User: The target is a DUF1090 family protein from Campylobacter.

Target sequence: MKFVIFLLCTLSFSFANECEEKILKLEKELEYAKKYDNEFKARDLENAITTLKTKCKDNPNYYKELLQIKQDKLIKIEALERDLDALSDNQDSMSKAEYKFKKEKLKLQKDSLKQELKALELY

Starting minibinder: NDEVEELFARAEKNPKDRAARKKILKEAKKMVKKISNDDNMMIELKEDLQEAKELLADDDSSNADIVSALFKVLMDLADILEKEKQQ

Predicted starting complex, target first:
Amino acid sequence: MKFVIFLLCTLSFSFANECEEKILKLEKELEYAKKYDNEFKARDLENAITTLKTKCKDNPNYYKELLQIKQDKLIKIEALERDLDALSDNQDSMSKAEYKFKKEKLKLQKDSLKQELKALELY
Amino acid sequence: NDEVEELFARAEKNPKDRAARKKILKEAKKMVKKISNDDNMMIELKEDLQEAKELLADDDSSNADIVSALFKVLMDLADILEKEKQQ
């Protein structure tokens, strides 16, 4: 009995697509927004759920592909944060002008990636 | 998971306390460092952690937005820990 139930749950979970998981999570977030009387967030969530259901119906891999794009950008942001830390640790080995230029370049690259992530938000 | 449920209880008890929310986020980040799984749920958790961190750093952010972001992080963490328990 428990072994058969475990196998069925494992198979369902293994084959559940990322779309269904995200929709359920958004519906739980909507419940919390309503509980805390956050009407603006609740409306945004209702719209996001409707949009995601439509996109996932047209492409069952939609959310999985979106997550891959976000992961690539997050990896780059984390690398840039490490580069900024290393630059700061080595600032005495360069001029103030060189440090400021390198720091600003890295910050602009990181900010660009953060804006790309923000544009991918469902709400 | 009892640790995540305690964090939820503290967040619900102190919905207007920004310092309490910062402490809860710090504790959640410690729990995240102990997770070795790198699946799709971890991607969502990392994104939601970034959002919560940015909102807490922005003095102009609303309490409602901070509470929502914190609850997203805790829901993500609860899901990941529940999945690890079933392994």
């Amino acid at each position: 009995m428990k072994f058969v139930i475990f196998l069925l749950c494992t198979l369902s979970f293994s084959f559940a697509n990322e779309c269904e998981e995200k929709i359920l999570k958004l519906e739980k977030e909507l419940e919390y927004a309503k509980k805390y009387d956050n009407e603006f967030k609740a409306r945004d969530l209702e719209n996001a759920i409707t949009t995601l259901k439509t996109k996932c119906k047209d492409n069952p891999n939609y959310y999985k592909e979106l997550l891959q794009i976000k992961q690539d950008k997050l990896i780059k942001i984390e690398a840039l944060e490490r580069d900024l830390d290393a630059l700061s640790d080595n600032q005495d080995s360069m001029s103030k002008a060189e440090y400021k230029f390198k720091k600003e370049k890295l910050k602009l690259q990181k900010d660009s990636l953060k804006q790309e992530l923000k544009a991918l938000e469902l709400y | 998971n009892d640790e995540v449920e305690e964090l939820f209880a503290r967040a619900e008890k102190n919905p207007k306390d920004r310092a309490a929310r910062k402490k809860i986020l710090k504790e959640a980040k410690k729990m995240v460092k102990k997770i070795s799984n790198d699946d799709n749920m971890m991607i969502e958790l990392k994104e939601d952690l970034q959002e919560a961190k940015e909102l807490l750093a922005d003095d102009d952010s609303s309490n409602a937005d901070i509470v929502s972001a914190l609850f997203k992080v805790l829901m993500d963490l609860a899901d990941i820990l529940e999945k690890e328990k079933q392994q």

All structures and binding effects here are predictions from modeling, with nothing measured.

The first round makes three swaps in the binder's third helix: I43V, K46R and E47K. Is the prediction stronger binding, weaker binding or no change?

Advisor: Weaker predicted binding. Neither version settles into a reliable position on the target, so there are no contacts to explain the drop. The starting design stays.

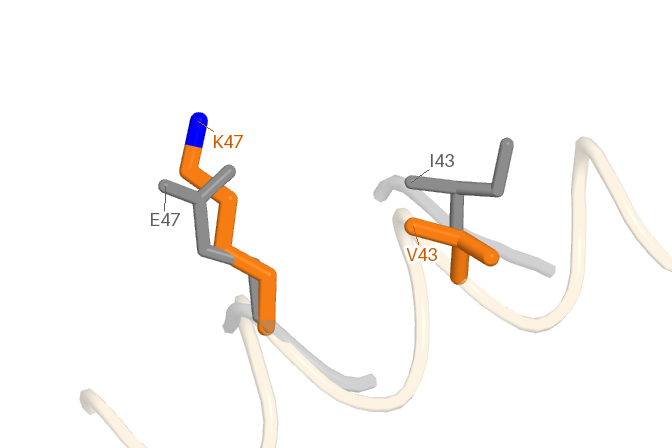
I43V and E47K, with the old binder overlaid on the new pose and no target residue near enough to draw; close-ups show old side chains in gray, new ones in orange and target residues in blue. The close-ups each come from a single predicted structure, whose polar contacts are dashed; the discussion ignores those that don't recur across predictions.

User: Is binding impaired by P15K, in a loop, with K46I in helix 3?

Advisor: Yes, it's predicted to be impaired. The binder's placement remains too uncertain to say why, and both swaps are dropped.

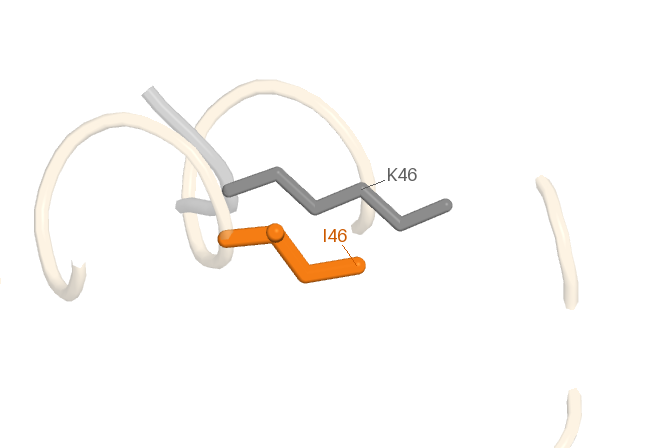
K46I, with the old binder overlaid on the new pose and no target residue nearby.

User: With N40L in helix 3, does the binder hold on as well as before?

Advisor: Yes, and far better, by prediction. A well-defined pose appears, with L40 nestled against the target's L67, Q68 and Q71. Replacing a polar amide with leucine probably supplies a hydrophobic anchor on that helix. This becomes the best design so far.

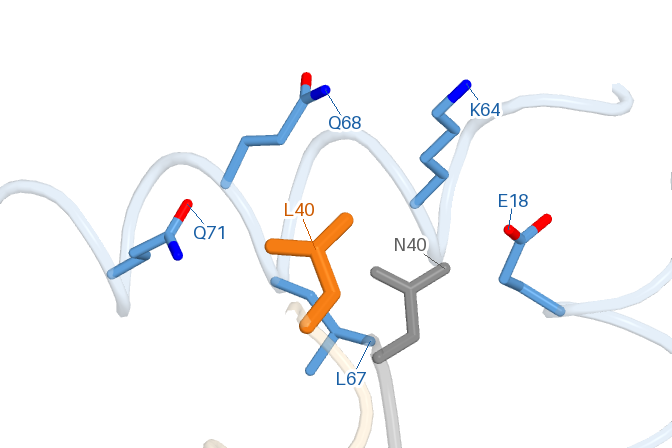
N40L amid target E18, K64, L67, Q68 and Q71.

User: How would you sort E44D, one turn along: stronger, weaker or unchanged?

Advisor: Stronger in the model, so it's kept. E44 forms salt bridges with target K22 and K25, and both touches and hydrogen-bonds to Y63. The shorter D44 retains all but the K25 bridge, while binder D65 gains a hydrogen bond to target N38. An acid suits these lysines, but the contacts don't clearly explain why the shorter one does better.

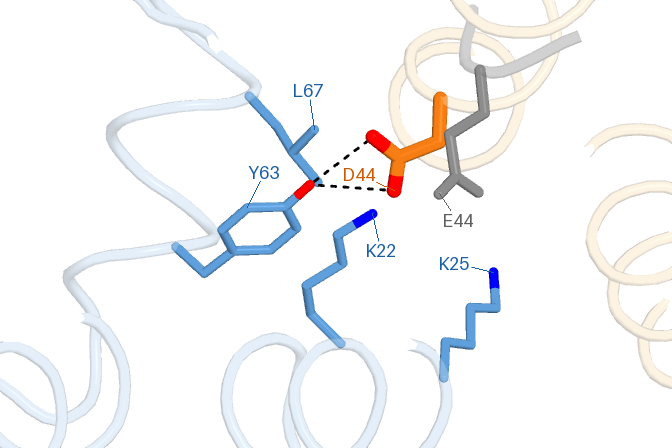
E44D with target K22, K25, Y63 and L67.

User: Does K72Q, in helix 4, impair binding?

Advisor: Yes, the predicted loss is large, and K72 stays. The lysine lies against target E29 and hydrogen-bonds to Y123; with glutamine, the whole pose becomes uncertain. Lysine's reach and its positive charge near E29 may both matter.

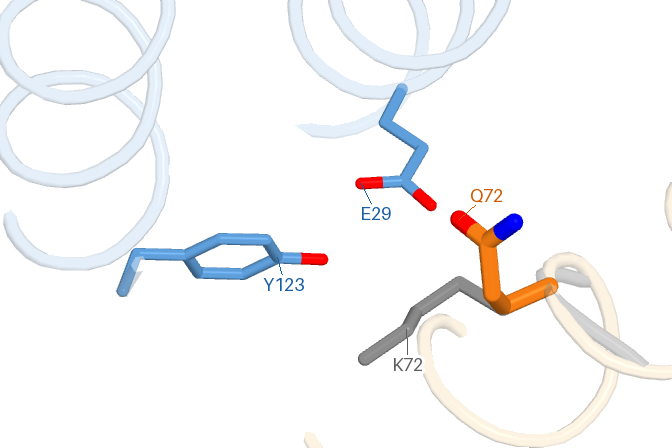
K72Q, with the variant overlaid on the earlier pose, beside target E29 and Y123.

User: Does the F8N variant, changed in helix 1, hold on as well?

Advisor: No, it's predicted to hold on less well. F8 touches target V4, whereas N8 finds no lasting partner. The binder shifts, gaining contacts through its N37 but losing others, including its V67 against target Y32. A small polar residue probably can't replace the ring's nonpolar surface, and F8 stays.

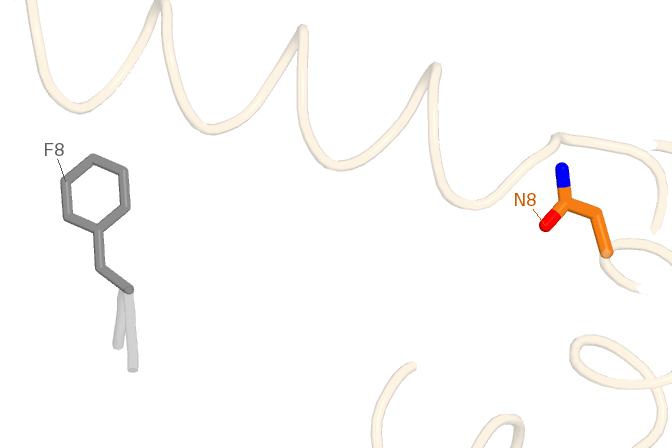
F8N, with the old binder overlaid on the new pose and no target residue within reach.

User: Which bin fits R21F in helix 2 plus A64Q in helix 4: stronger, weaker or no change?

Advisor: Stronger, as modeled, and both carry forward. Binder position 21 has no stable target contact either way. A64 only grazes target N38, while the longer Q64 rests against it and hydrogen-bonds to the backbone of Y36. Binder M41 also gains contacts, though the salt bridge from binder K46 to target E78 is among the losses. Q64 is a plausible contributor, but the pair can't be separated.

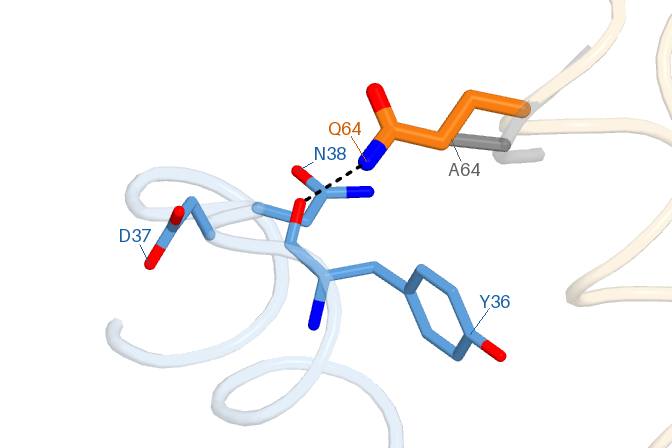
A64Q beside target Y36, D37 and N38.

User: Is binding impaired by E3F, I24E and V67E, in helices 1, 2 and 4?

Advisor: Yes, the prediction is weaker, so none is kept. Binder positions 3 and 24 stay off the interface. E67 preserves valine's contact with target Y32 and adds a hydrogen bond to it, but the pose moves and binder M41 leaves target E18 and Y63. No one swap can be blamed.

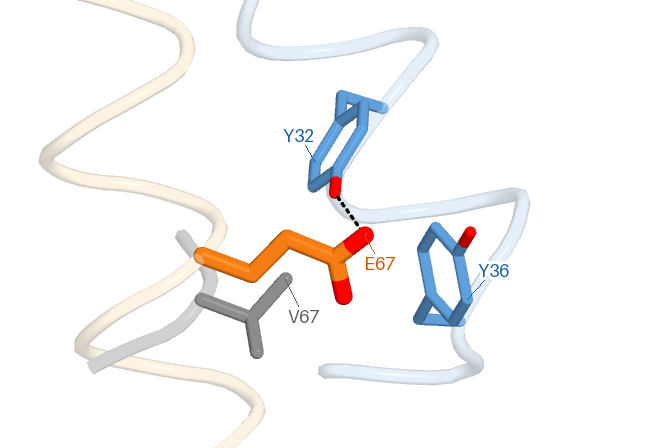
V67E with target Y32 and Y36.

User: With I43V alone, does the binder hold on as well?

Advisor: No, it's expected to hold on less well, and I43 stays. Both side chains sit against target L67, K70, Q71 and L74. With valine, though, the binder shifts and its M41 and D44 lose their packing against target Y63. In this design, the missing methyl group may alter how helix 3 seats.

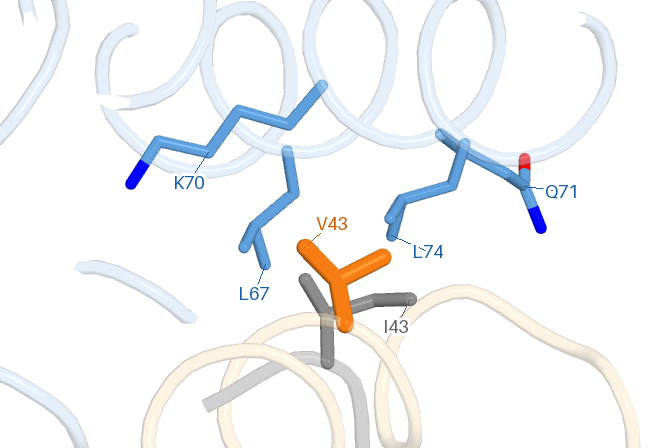
I43V against target L67, K70, Q71 and L74.

User: Sort V67E, F71I and M75I, all in helix 4: stronger, weaker or unchanged?

Advisor: Stronger predicted binding, making this the best design so far. Binder position 67 moves from target Y32 to Y36. I71 keeps phenylalanine's contact with Y32 but gives up E29. I75 extends methionine's footprint on K28 and E29 to K25 and Y32, and binder D44 regains its bridge to K25. Compact branched side chains may fit this helix's aromatic ring and aliphatic stems better, though the credit is shared.

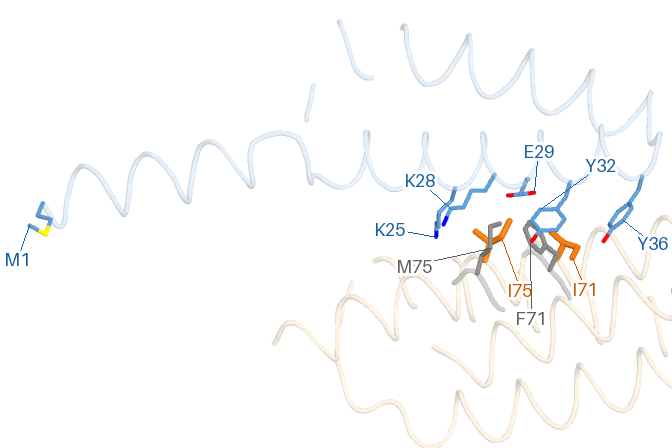
M75I and F71I with target K25, K28, E29, Y32 and Y36.

User: Do I24E, M42L in helix 3 and A78E in helix 4 impair binding?

Advisor: Yes, modeled binding falls, and all are discarded. Binder positions 24 and 42 have no steady target partner before or after. The new E78 reaches target K28 for a salt bridge that alanine can't make, while binder K72 loses its packing against target Y123. The added bridge isn't enough to carry this combination.

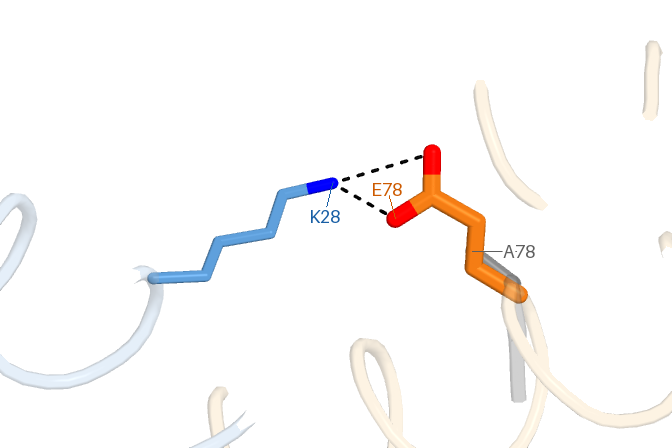
A78E beside target K28.

User: Does the E51N variant, changed in helix 3, still hold on?

Advisor: Yes, about as well, by prediction. Neither residue engages the target consistently, which may be why the charge matters little. E51 stays.

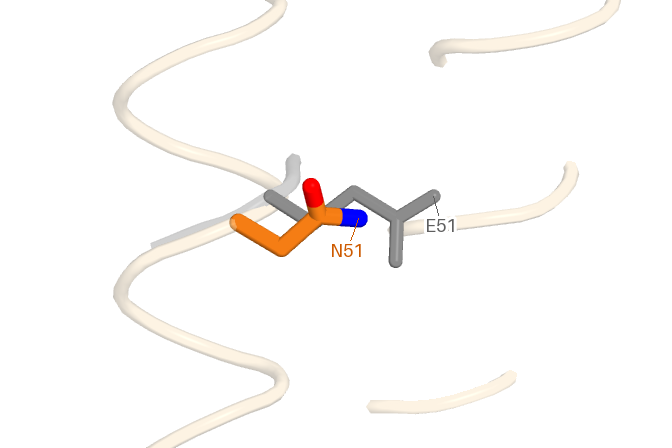
E51N, with no target residue close enough to show.

User: Where do F8Y and D76Y, in helices 1 and 4, fall: stronger, weaker or no change?

Advisor: Much weaker in the model, so both are dropped. Either ring at binder position 8 leans on target Y32. Y76 touches target K25 and hydrogen-bonds to K22, but forfeits aspartate's salt bridge to K25. Binder D44 loses its K25 bridge too, although bridges form elsewhere. Leaving that lysine without these acids is a likely cost, but F8Y may contribute.

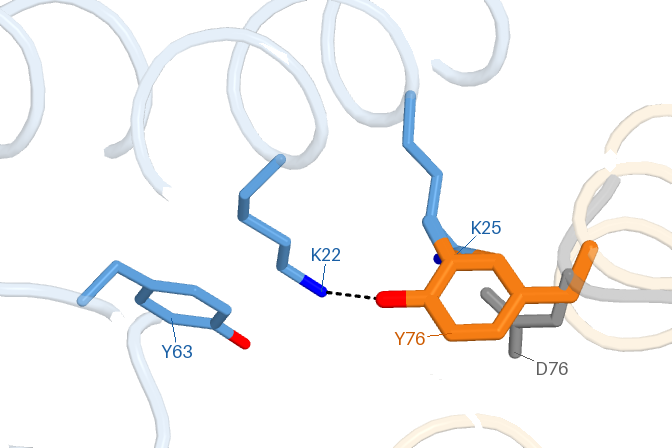
D76Y with target K22, K25 and Y63.

User: Is binding impaired by M41A, I43V and E47T in helix 3, together with E67Y in helix 4?

Advisor: Not at all; it's predicted to be enhanced, and all four carry forward. A41 gives up methionine's contacts with target E18, E21, K22 and Y63. T47 loses glutamate's salt bridge to K70 and just brushes L74 and E121. V43 keeps isoleucine's partners, and Y67 stays against Y36.

The binder shifts, bringing its E12 onto target Y32 and its P15 onto Y36, with a backbone hydrogen bond. Smaller side chains on helix 3 may allow this reseating. Since I43V scores a predicted loss alone, either its effect depends on its neighbors or the other swaps outweigh it.

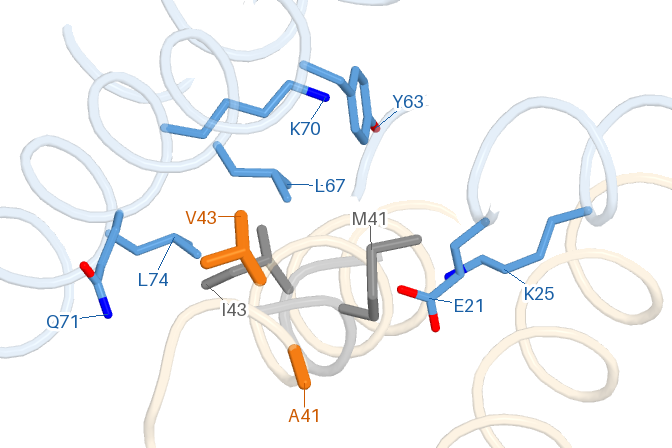
I43V and M41A with target E21, K25, Y63, L67, K70, Q71 and L74.

User: With F8I, does the binder hold on as well?

Advisor: Yes, predicted binding is about the same. Isoleucine meets target Y32 as phenylalanine does, and binder I75 also picks up that ring. Nonpolar bulk seems sufficient here, aromatic or not. F8 is retained.

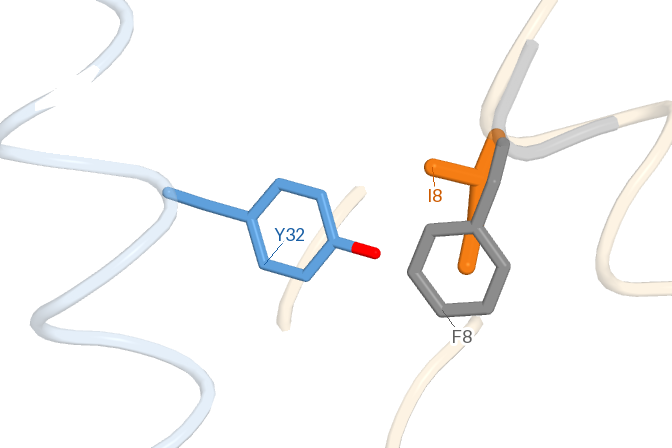
F8I against target Y32.

User: Which bin takes E3F, I24E and A78E together: stronger, weaker or unchanged?

Advisor: Far weaker, as computed, and none is kept. Binder E78 again pairs with target K28, while positions 3 and 24 remain out of contact. Elsewhere, binder E12 leaves target Y32, D44 loses its bridge to K70, and Q64 loses its hydrogen bond to N38. The harm looks indirect.

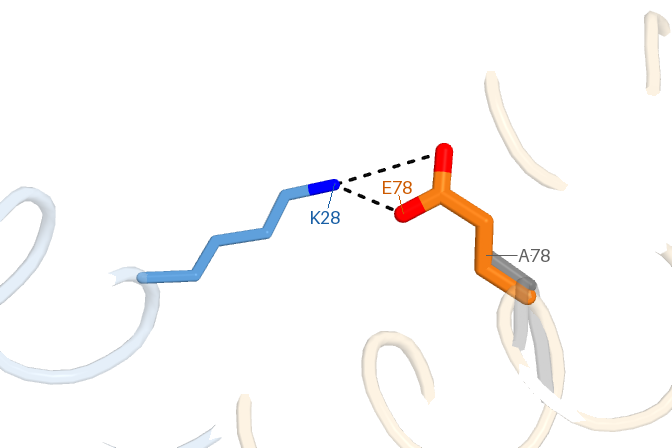
A78E and target K28.

User: Does D39P, in the loop before helix 3, impair binding when combined with T47I and A78E?

Advisor: No, it's predicted to be roughly preserved. Binder position 39 only skims target Q71 either way. I47 fits against target K70, L74 and L117 more fully than threonine, and binder E78 bridges to K28. But binder E51 approaches the like-charged target E121, and binder Q50 and E54 lose contacts with target K114 and K118. Gains and losses may cancel, and the best design so far stands.

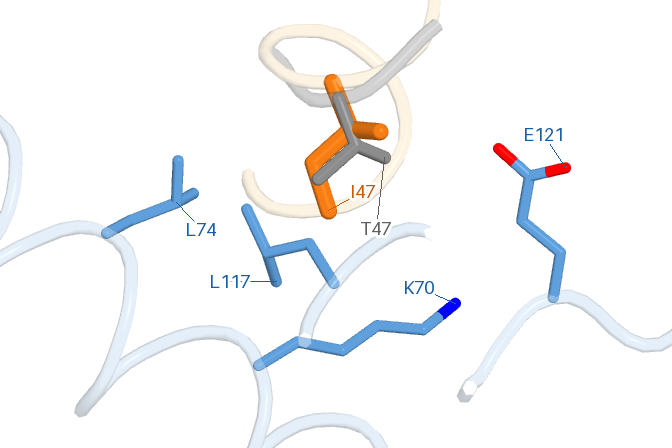
T47I with target K70, L74, L117 and E121.

User: Does the variant with only I24E hold on as well?

Advisor: No, it holds on less well in the model, so I24 stays. Neither residue has a steady target contact, yet binder D44 loses its bridge to target K70, and Q64 its hydrogen bond to N38. I24 may help pack the binder's own helices, where a charge would be disruptive. That fits the predicted loss in every round containing I24E.

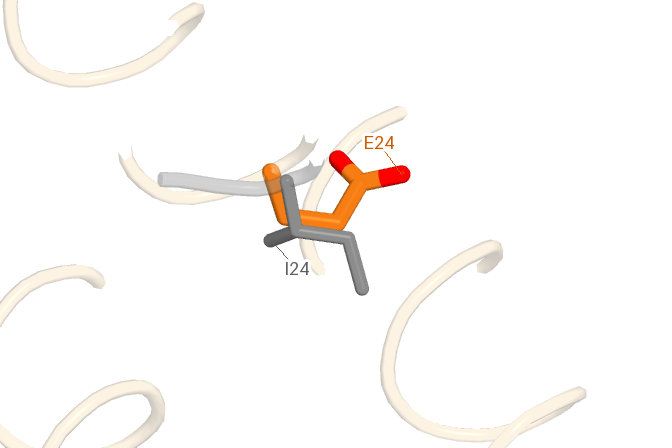
I24E, with no target residue in range.

User: And E3F alone: stronger, weaker or no change?

Advisor: Essentially no predicted change, and E3 stays. Neither side chain engages the target. This suggests I24E is the more likely liability in the rounds where they appear together.

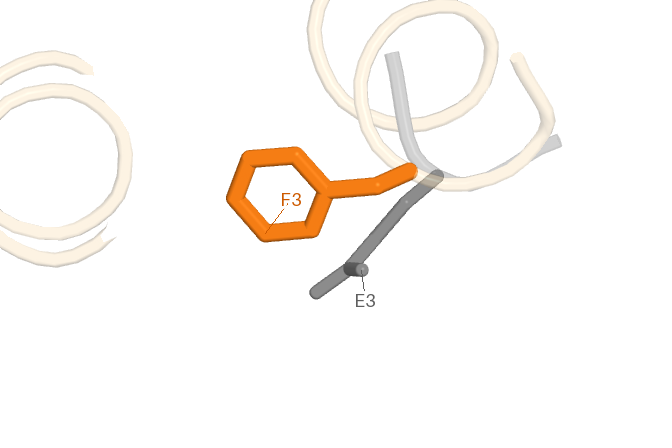
E3F, with no target residue near enough to draw.

User: Which design is best overall, and what does this target want?

Advisor: The design from the M41A, I43V, E47T and E67Y round comes out best, with a confidently modeled interface and far better predicted binding than the start.

Final sequence: NDEVEELFARAEKNPKDRAAFKKILKEAKKMVKKISNDDLAMVDLKTDLQEAKELLADDDSSNQDIYSALIKVLIDLADILEKEKQQ

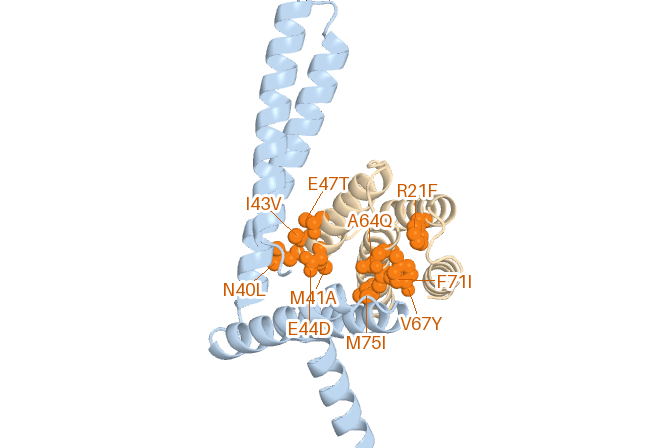
The whole final complex, with the target in pale blue, the binder in pale orange and side chains that differ from the start as orange spheres.

The predictions favor hydrophobic side chains on binder helix 3, above all L40, along with V43, against the target helix bearing L67, Q71 and L74. A second nonpolar patch uses binder F8 and I71 on target Y32, P15 and Y67 on Y36, and I75 along K25, K28 and E29. Beside it, binder Q64 offers a polar amide to target N38.

They also favor acids facing the target's lysines: D44 at K22, K25 and K70, D76 at K25, and E54 at K114 and K118. Positive charges face the target's acids, with binder K72 against E29, K46 at E78 and K83 at E21.

The models argue against asparagine at binder position 8 or 40, glutamine at 72, a charge at 24 and, less certainly, trading away the acid at 76. An extra salt bridge from binder position 78 brings no net predicted gain in any combination tried, so a new contact is best judged by what happens to the rest of the interface.